# Substitutions in a nanobody against the Bauldia Tat pathway signal protein

Target, the Tat pathway signal protein from Bauldia: MPQSDRRHWLRATPALFAAGLFATAAPASAQPSDAVYALATRLGNIMERCWFAGSDPTFGPYVYSPEPNATGGPRILVVPRATPDGRPVLVIEILEGNGKPRVNVYGPLASGPAADRIGRDLRRWLDGRDACA

Starting nanobody, numbered sequentially rather than by an antibody scheme: QVQLVESGGGLVQAGGSLRLSCAASRSILSIPLMGWYRQAPGKQRELVADITSSGSTYYADSVKGRFTIARDNAKNTAYLQMNSLKPEDTAVYYCNALSNRRFLETLWGQGTQVTVSS

A model of the two together, with the target as the first chain:
Amino acid sequence: MPQSDRRHWLRATPALFAAGLFATAAPASAQPSDAVYALATRLGNIMERCWFAGSDPTFGPYVYSPEPNATGGPRILVVPRATPDGRPVLVIEILEGNGKPRVNVYGPLASGPAADRIGRDLRRWLDGRDACA
Amino acid sequence: QVQLVESGGGLVQAGGSLRLSCAASRSILSIPLMGWYRQAPGKQRELVADITSSGSTYYADSVKGRFTIARDNAKNTAYLQMNSLKPEDTAVYYCNALSNRRFLETLWGQGTQVTVSS
């Protein structure tokens, strides 16, 4: 059996924060709370009604694609009508955070010509008002 | 914790002017939307005006032509200039913001009283 002999140099060494950065593995997964699913369902229904059910030219190039059972929790995708299998242009994720549902929004539609409309609509809906305007 | 700090309310005679300010208590890299709601006793809270980071504005019909909203994006501060004030403008005015730092969330100020005497 090979043995390493390391006893010929002993001294106290100040602890480094880098050596203390053992990340514990997060639990494999936790089911999202009922509140997360409720918010995802509510936002998805409002978005479908307000952005996609009519002839709104702002959202005409896109289609609604809910993913209620996505890995990591429910999400709502907006994808180009011409390439529905392609990269989404807007992603709305509903997550658990600090004991309440939290919303993460990203994608090029959120910073493009529709950004002001999307921001005003999301503020209104997150404040509990379901109106389209 | 990010807070909205409001100032500029008070008592003014009808026809007078007030300027409200609303600033984030900490630096925020992105606040896509800032504005004011107001609530008079016994009434529902209503949106008065808002402004996006790109400068797009909205005004309620009851204040158009009298109120002007402006924004300093570098300071994350909005200003509401209220001219030609009427007794019906009497309300608590609440700053509101949509923040997109780590999560998309709405933020509310504590409110400032505006009282317009006839």
């Amino acid at each position: 059996m090979p043995q390493s002999d390391r006893r010929h140099w002993l001294r106290a060494t100040p602890a480094l924060f880098a050596a203390g950065l053992f990340a514990t593995a997060a639990p494999a997964s936790a089911q999202p709370s009922d509140a997360v699913y409720a918010l995802a369902t509510r936002l998805g229904n409002i978005m479908e009604r307000c952005w996609f059910a009519g002839s709104d030219p702002t959202f005409g190039p896109y289609v609604y694609s809910p993913e209620p059972n996505a890995t990591g929790g429910p999400r709502i995708l907006v994808v180009p009508r011409a390439t529905p299998d392609g990269r989404p242009v807007l992603v709305i994720e509903i997550l658990e955070g600090n004991g309440k549902p939290r919303v993460n929004v990203y994608g090029p539609l959120a910073s493009g010509p529709a950004a002001d409309r999307i921001g005003r609509d999301l503020r209104r809906w997150l404040d509990g008002r379901d109106a389209c305007a | 914790q990010v807070q909205l700090v409001e100032s500029g309310g008070g008592l003014v005679q009808a026809g007078g002017s007030l300027r409200l300010s609303c600033a984030a208590s900490r630096s925020i890299l992105s606040i896509p939307l800032m504005g004011w709601y107001r609530q008079a006793p016994g009434k529902q809270r209503e949106l008065v005006a808002d402004i996006t980071s790109s400068g797009s504005t909205y005004y309620a019909d009851s204040v158009k032509g009298r109120f002007t909203i402006a924004r300093d994006n570098a300071k994350n501060t909005a200003y509401l200039q209220m001219n030609s004030l009427k007794p019906e403008d009497t309300a608590v005015y609440y700053c509101n913001a949509l923040s997109n730092r780590r999560f998309l969330e709405t933020l509310w100020g504590q409110g400032t009283q505006v009282t317009v005497s006839s």

All structures here are computed models of the complex, and all binding outcomes are predictions rather than measurements.

## Design 1: L98Y

When L98Y is introduced into the starting nanobody, our first parent, predicted binding is greatly weakened. Leu98, in CDR3, rests against Gly119 and Arg123 on a target helix, whereas the variant has no reliable binding pose. Glycine permits a close approach, and tyrosine may be too bulky for the space.

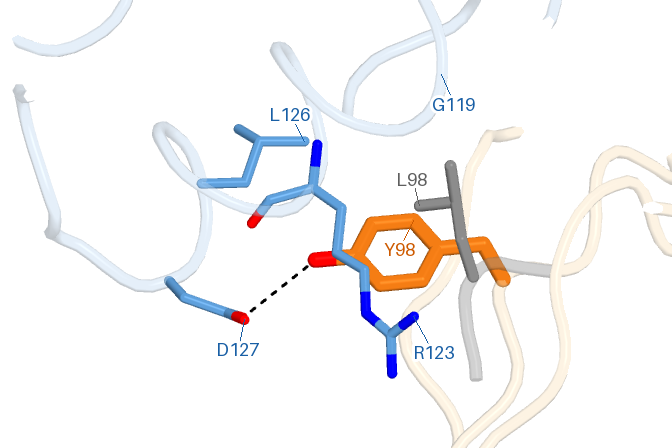
L98Y near Gly119 and Arg123, with the old side chain gray, the new one orange and target residues blue. Dashes in these pictures mark polar contacts in a single prediction; a bond that most other predictions lack is treated as absent in the text.

## Design 2: D50Q and F103I

In the D50Q/F103I variant, modelled recognition of the target is much poorer. In the parent, Asp50 of CDR2 forms salt bridges with target Arg120 and Arg123, while Phe103 of CDR3 lies against target Leu95, Arg102 and Val103. The variant cannot be placed with confidence, and either the lost charge or the lost ring could be responsible.

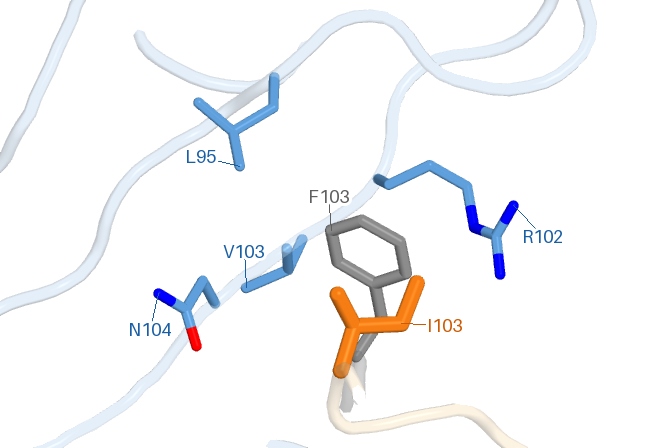
F103I laid onto the parent's pose, beside target Leu95, Arg102 and Val103.

## Design 3: N100F

N100F versus the parent gives the parent a large advantage in predicted binding. Asn100, in CDR3, only grazes target Val105, yet phenylalanine here leaves the pose uncertain. A position with little contact does not necessarily have room for a ring.

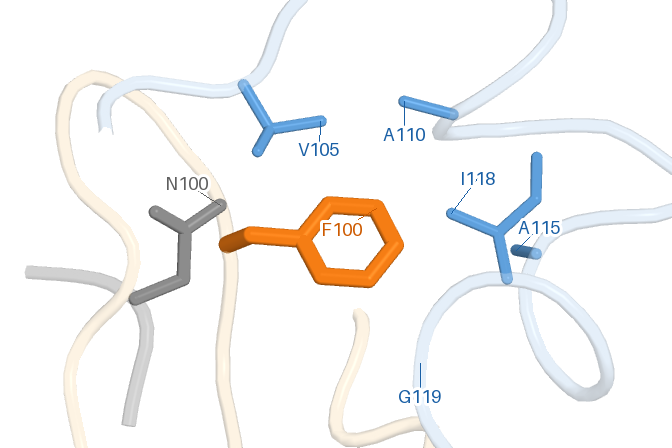
N100F with target Val105, Ala115 and Ile118.

## Design 4: T106F

When T106F enters the parent, computed binding weakens sharply. Thr106, in CDR3, touches target Arg123 and Asp127 and hydrogen-bonds to the latter. No dependable pose emerges with phenylalanine, whose large nonpolar ring probably suits this charged patch poorly.

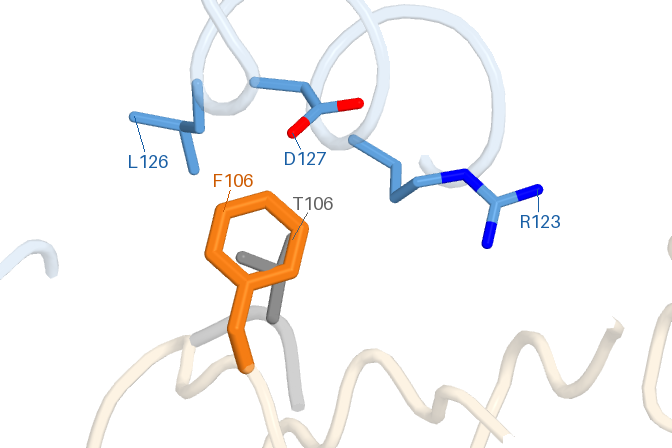
T106F with target Arg123, Leu126 and Asp127.

## Design 5: Y58E

In the Y58E variant, predicted recognition is better. Tyr58, in CDR2, scarcely reaches target Arg120, whereas glutamate lies against it and forms a salt bridge. Complementing the arginine's positive charge is the likely benefit. This design becomes the parent.

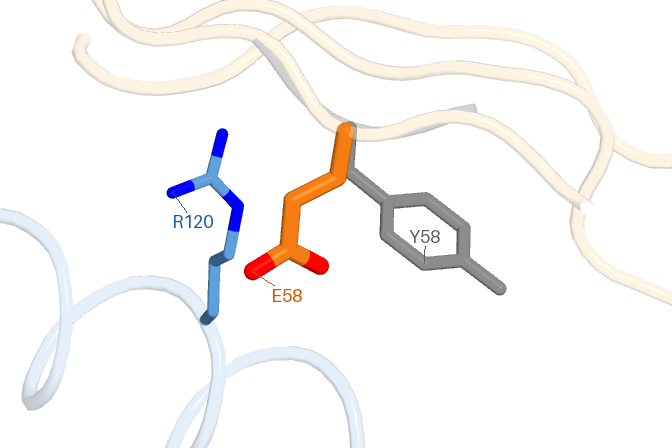
Y58E beside target Arg120.

## Design 6: L33I

Setting L33I against the parent, the advantage in predicted binding goes to the variant. Leu33, in CDR1, contacts target Arg120 and Arg123, while isoleucine contacts Gly119 and Arg120. Branching nearer the backbone may fit this stretch of helix better. The new parent carries L33I and Y58E.

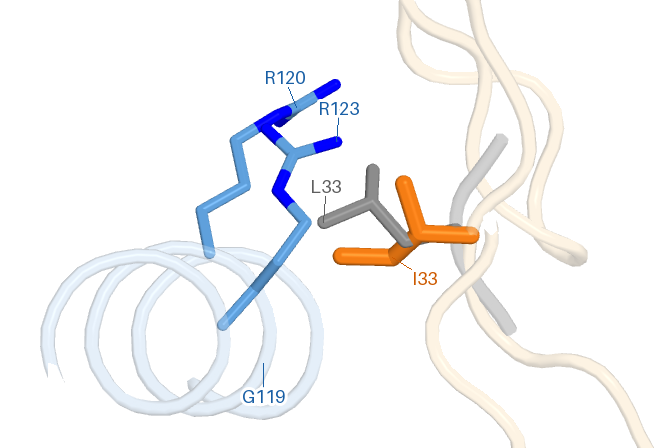
L33I with target Gly119, Arg120 and Arg123.

## Design 7: E58D

When E58D is introduced, modelled binding is essentially unchanged. The shorter aspartate loses the salt bridge and hardly touches target Arg120. Nearby negative charge may therefore be enough without a direct bridge. The parent keeps Glu58.

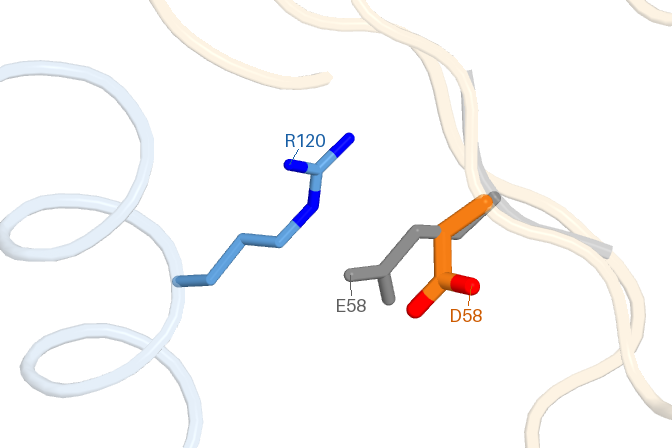
E58D beside target Arg120.

## Design 8: I33E

In the I33E variant, recognition is predicted to be far poorer. Glutamate trades packing against target Gly119 and Arg120 for a salt bridge with Arg123. Although new polar contacts appear elsewhere, binder Asp50 loses its hold on Arg123, and binder Leu98 leaves Gly119. The added acid appears to compete with an existing one while giving up useful packing.

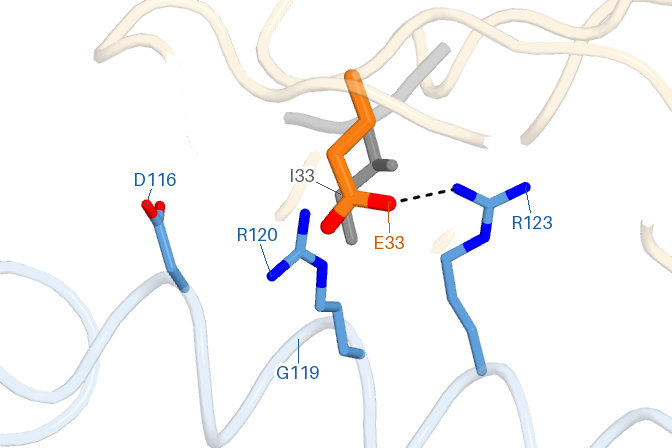
I33E with target Gly119, Arg120 and Arg123.

## Design 9: I33L and R102Y

I33L with R102Y, compared with the parent, leaves the parent far ahead in computed binding. Leu33 returns to its earlier, less favored contacts with target Arg120 and Arg123. Binder position 102, in CDR3, only brushes target Asn104 with either side chain. The reversion probably contributes, but the contacts do not explain so large a loss.

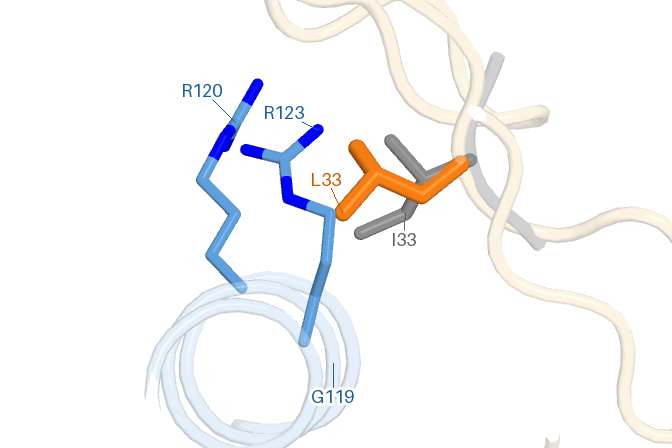
I33L with target Gly119, Arg120 and Arg123.

## Design 10: F103Y and T106N

When F103Y and T106N are introduced together, predicted binding improves. Tyr103 retains only the packing against target Arg102. Asn106 replaces threonine's contacts with a hydrogen bond to the backbone of target Arg123, and binder framework Arg45 gains a salt bridge with target Asp127. These polar contacts may outweigh the lost packing, though neither substitution can be credited alone. Both pass into the parent.

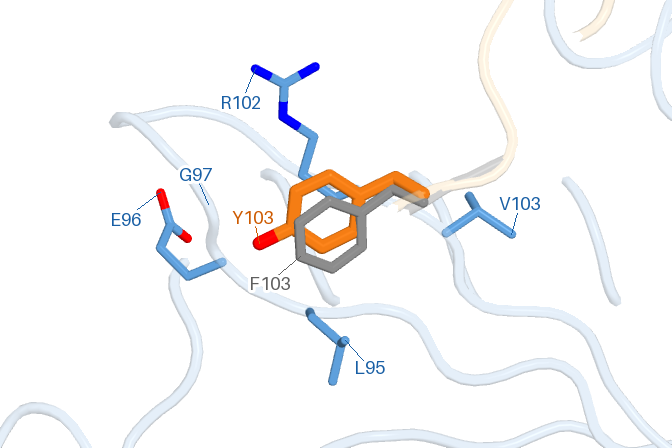
F103Y with target Leu95, Arg102 and Val103.

## Design 11: S54Y

In the S54Y variant, modelled recognition is much worse. Ser54, in CDR2, hydrogen-bonds to target Asp116, while tyrosine bonds to the backbone of target Ser111 instead. Binder Ser56 picks up a bond to Asp116, but this apparently cannot replace the fit of a small hydroxyl side chain at 54.

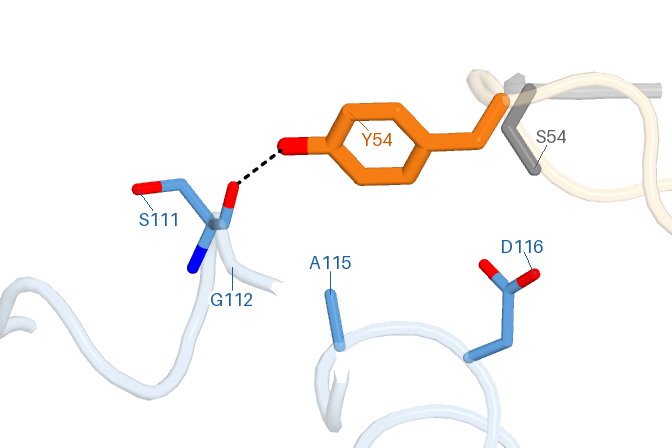
S54Y with target Ser111 and Asp116.

## Design 12: L104F

L104F versus the parent strongly favors the parent in predicted binding. Leu104, in CDR3, nestles among target Val103, Val105, Leu122 and Leu126, where strand meets helix. Phenylalanine keeps the backbone-to-backbone hydrogen bond with Val103 but loses packing against Val103 and Leu126. Shape seems to matter here as well as hydrophobicity.

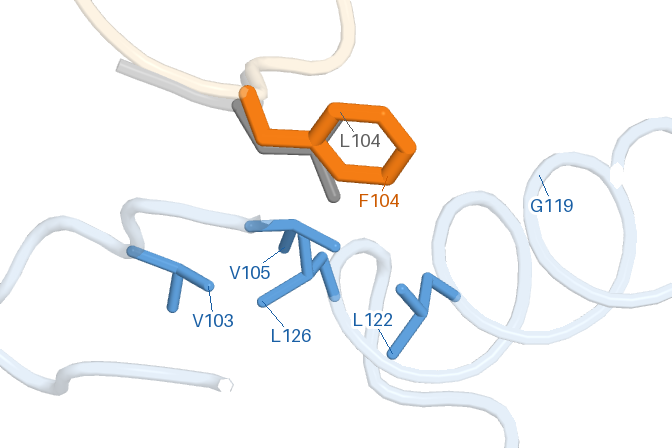
L104F with target Val103, Val105, Leu122 and Leu126.

## Design 13: N96R and L98Q

When N96R and L98Q are introduced into CDR3, expected binding falls steeply, and no trustworthy pose remains. Asn96 makes only slight contact with target Arg123, which an arginine might repel. Glutamine puts a polar group where Leu98 meets target Gly119 and Arg123. Either change could do the damage.

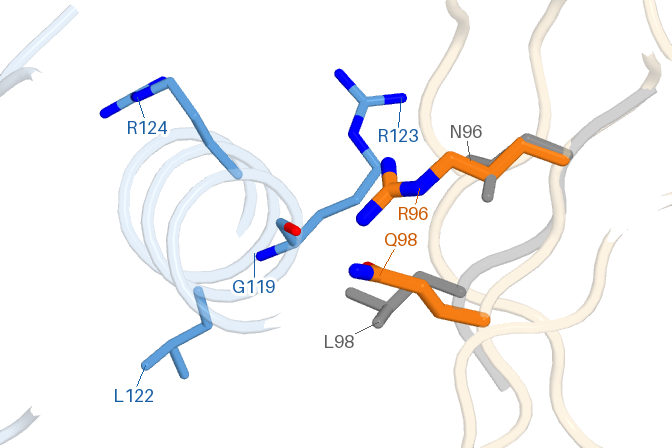
N96R and L98Q laid onto the parent's pose, near target Gly119 and Arg123.

## Design 14: D50G and E58Q

In the D50G/E58Q variant, computed recognition is far poorer, and the pose is uncertain. In the parent, Asp50 bridges to target Arg120 and Arg123, and Glu58 to Arg120. Removing both charges plausibly leaves these arginines without partners, though each substitution's share is unknown.

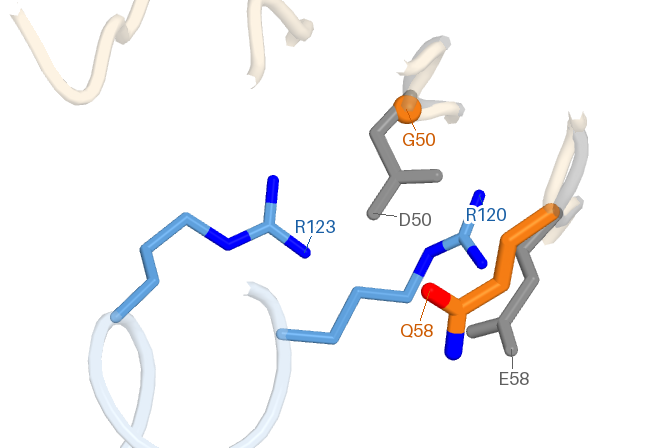
D50G and E58Q laid onto the parent's pose, near target Arg120 and Arg123.

## Design 15: D50E

Between D50E and the parent, the parent has a wide lead in predicted binding. Glutamate still bridges to target Arg120 and Arg123, but no longer packs against Arg123. Binder Asn96 gains a hydrogen bond to Arg123, while binder Arg45 loses its bridge to target Asp127. The extra methylene may shift the interface despite the conserved charge.

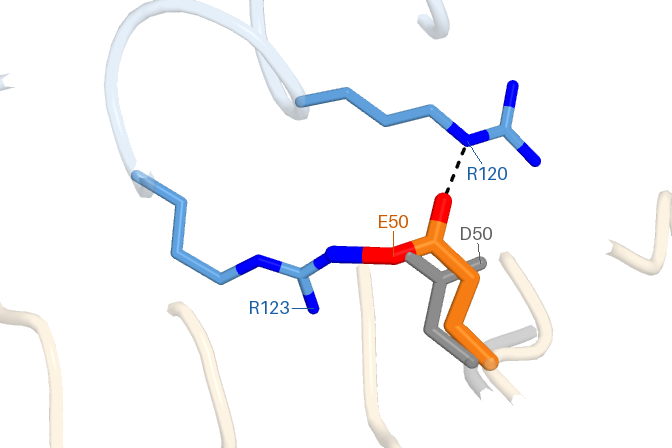
D50E with target Arg120 and Arg123.

## Design 16: Y103L and E105D

When Y103L and E105D enter CDR3, modelled binding is greatly weakened. Leu103 keeps contact with target Arg102 and adds target Asn104, and Asp105 preserves the salt bridge to that arginine. However, binder Asn106 loses its bond to the backbone of target Arg123. The loop may sit differently, through either substitution or both.

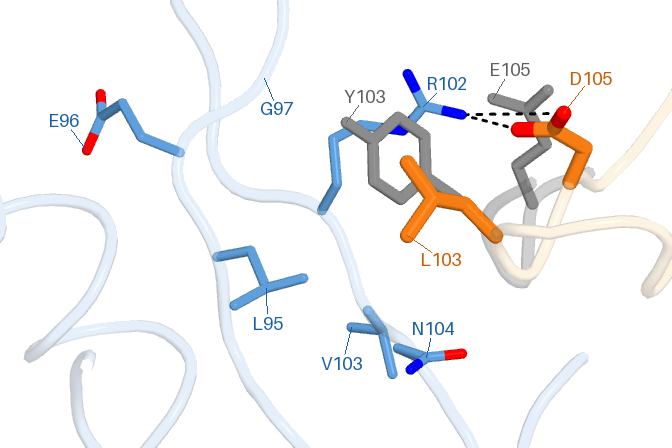
Y103L and E105D with target Arg102 and Asn104.

## Design 17: D50Y

In the D50Y variant, predicted recognition is much poorer, with no convincing pose. Neutral, bulky tyrosine cannot reproduce aspartate's salt bridges with target Arg120 and Arg123, and it may also crowd them.

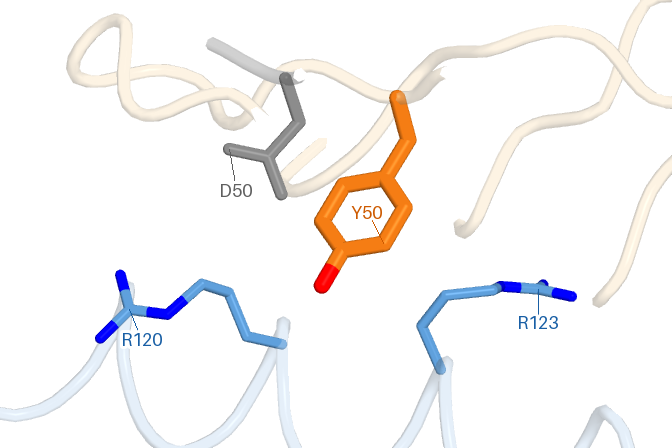
D50Y with target Arg120 and Arg123.

## Design 18: D50Q and T52Y

D50Q with T52Y, set against the parent, gives the parent a large advantage in computed binding. Gln50 offers a hydrogen bond to target Arg123 in place of salt bridges. Tyr52, in CDR2, still touches target Asp116 but hydrogen-bonds to Arg120 instead. Despite some new contacts, binder Ser56 loses its bonds to Arg120, and binder Arg45 its bridge to target Asp127. Losing Asp50 is a plausible cause, but T52Y may contribute.

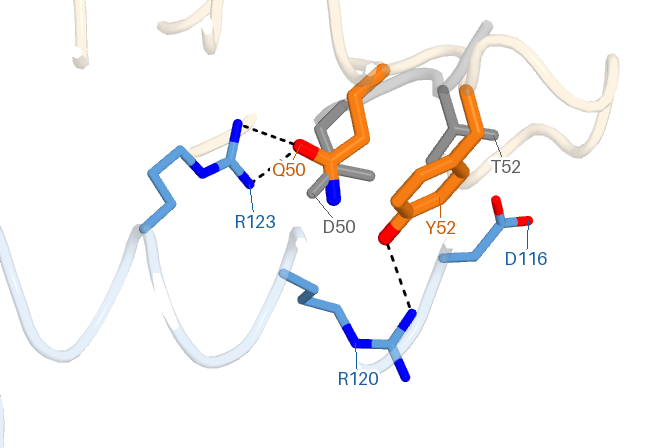
D50Q and T52Y with target Asp116, Arg120 and Arg123.

## The resulting nanobody: L33I, Y58E, F103Y and T106N

Design 10 is the best overall, with a confidently modelled interface and far better predicted binding than the starting nanobody.

Its sequence: QVQLVESGGGLVQAGGSLRLSCAASRSILSIPIMGWYRQAPGKQRELVADITSSGSTEYADSVKGRFTIARDNAKNTAYLQMNSLKPEDTAVYYCNALSNRRYLENLWGQGTQVTVSS

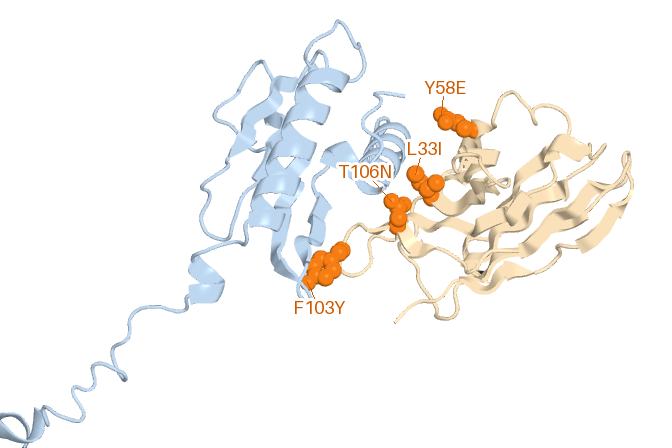
The whole final complex, with the target pale blue, the binder pale orange and side chains that differ from the start as orange spheres.

## What this target wants from a binder

The predictions favor negative charge facing target Arg120 and Arg123. Binder position 50 prefers aspartate specifically, whereas 58 accepts either acid. Beside these charges, they favor aliphatic packing against the helix, with isoleucine at 33 and leucine at 98. Small hydroxyl residues complete this side, with binder Thr52 and Ser54 bonding to target Asp116, and Ser56 to Arg120.

In CDR3, the favored model has Leu104 pairing with the target strand and filling the hydrophobic patch between strand and helix. Binder Tyr103 and Glu105 meet target Arg102, and Asn106 bonds to the helix backbone, although Tyr103 and Asn106 are supported only as a pair. Framework Arg45 adds a salt bridge to target Asp127.

The predictions argue against aromatic rings at binder positions 50, 54, 98, 100, 104 and 106, and against an acid at 33. Even a new salt bridge or a conserved charge can accompany much weaker predicted binding when neighboring contacts are lost.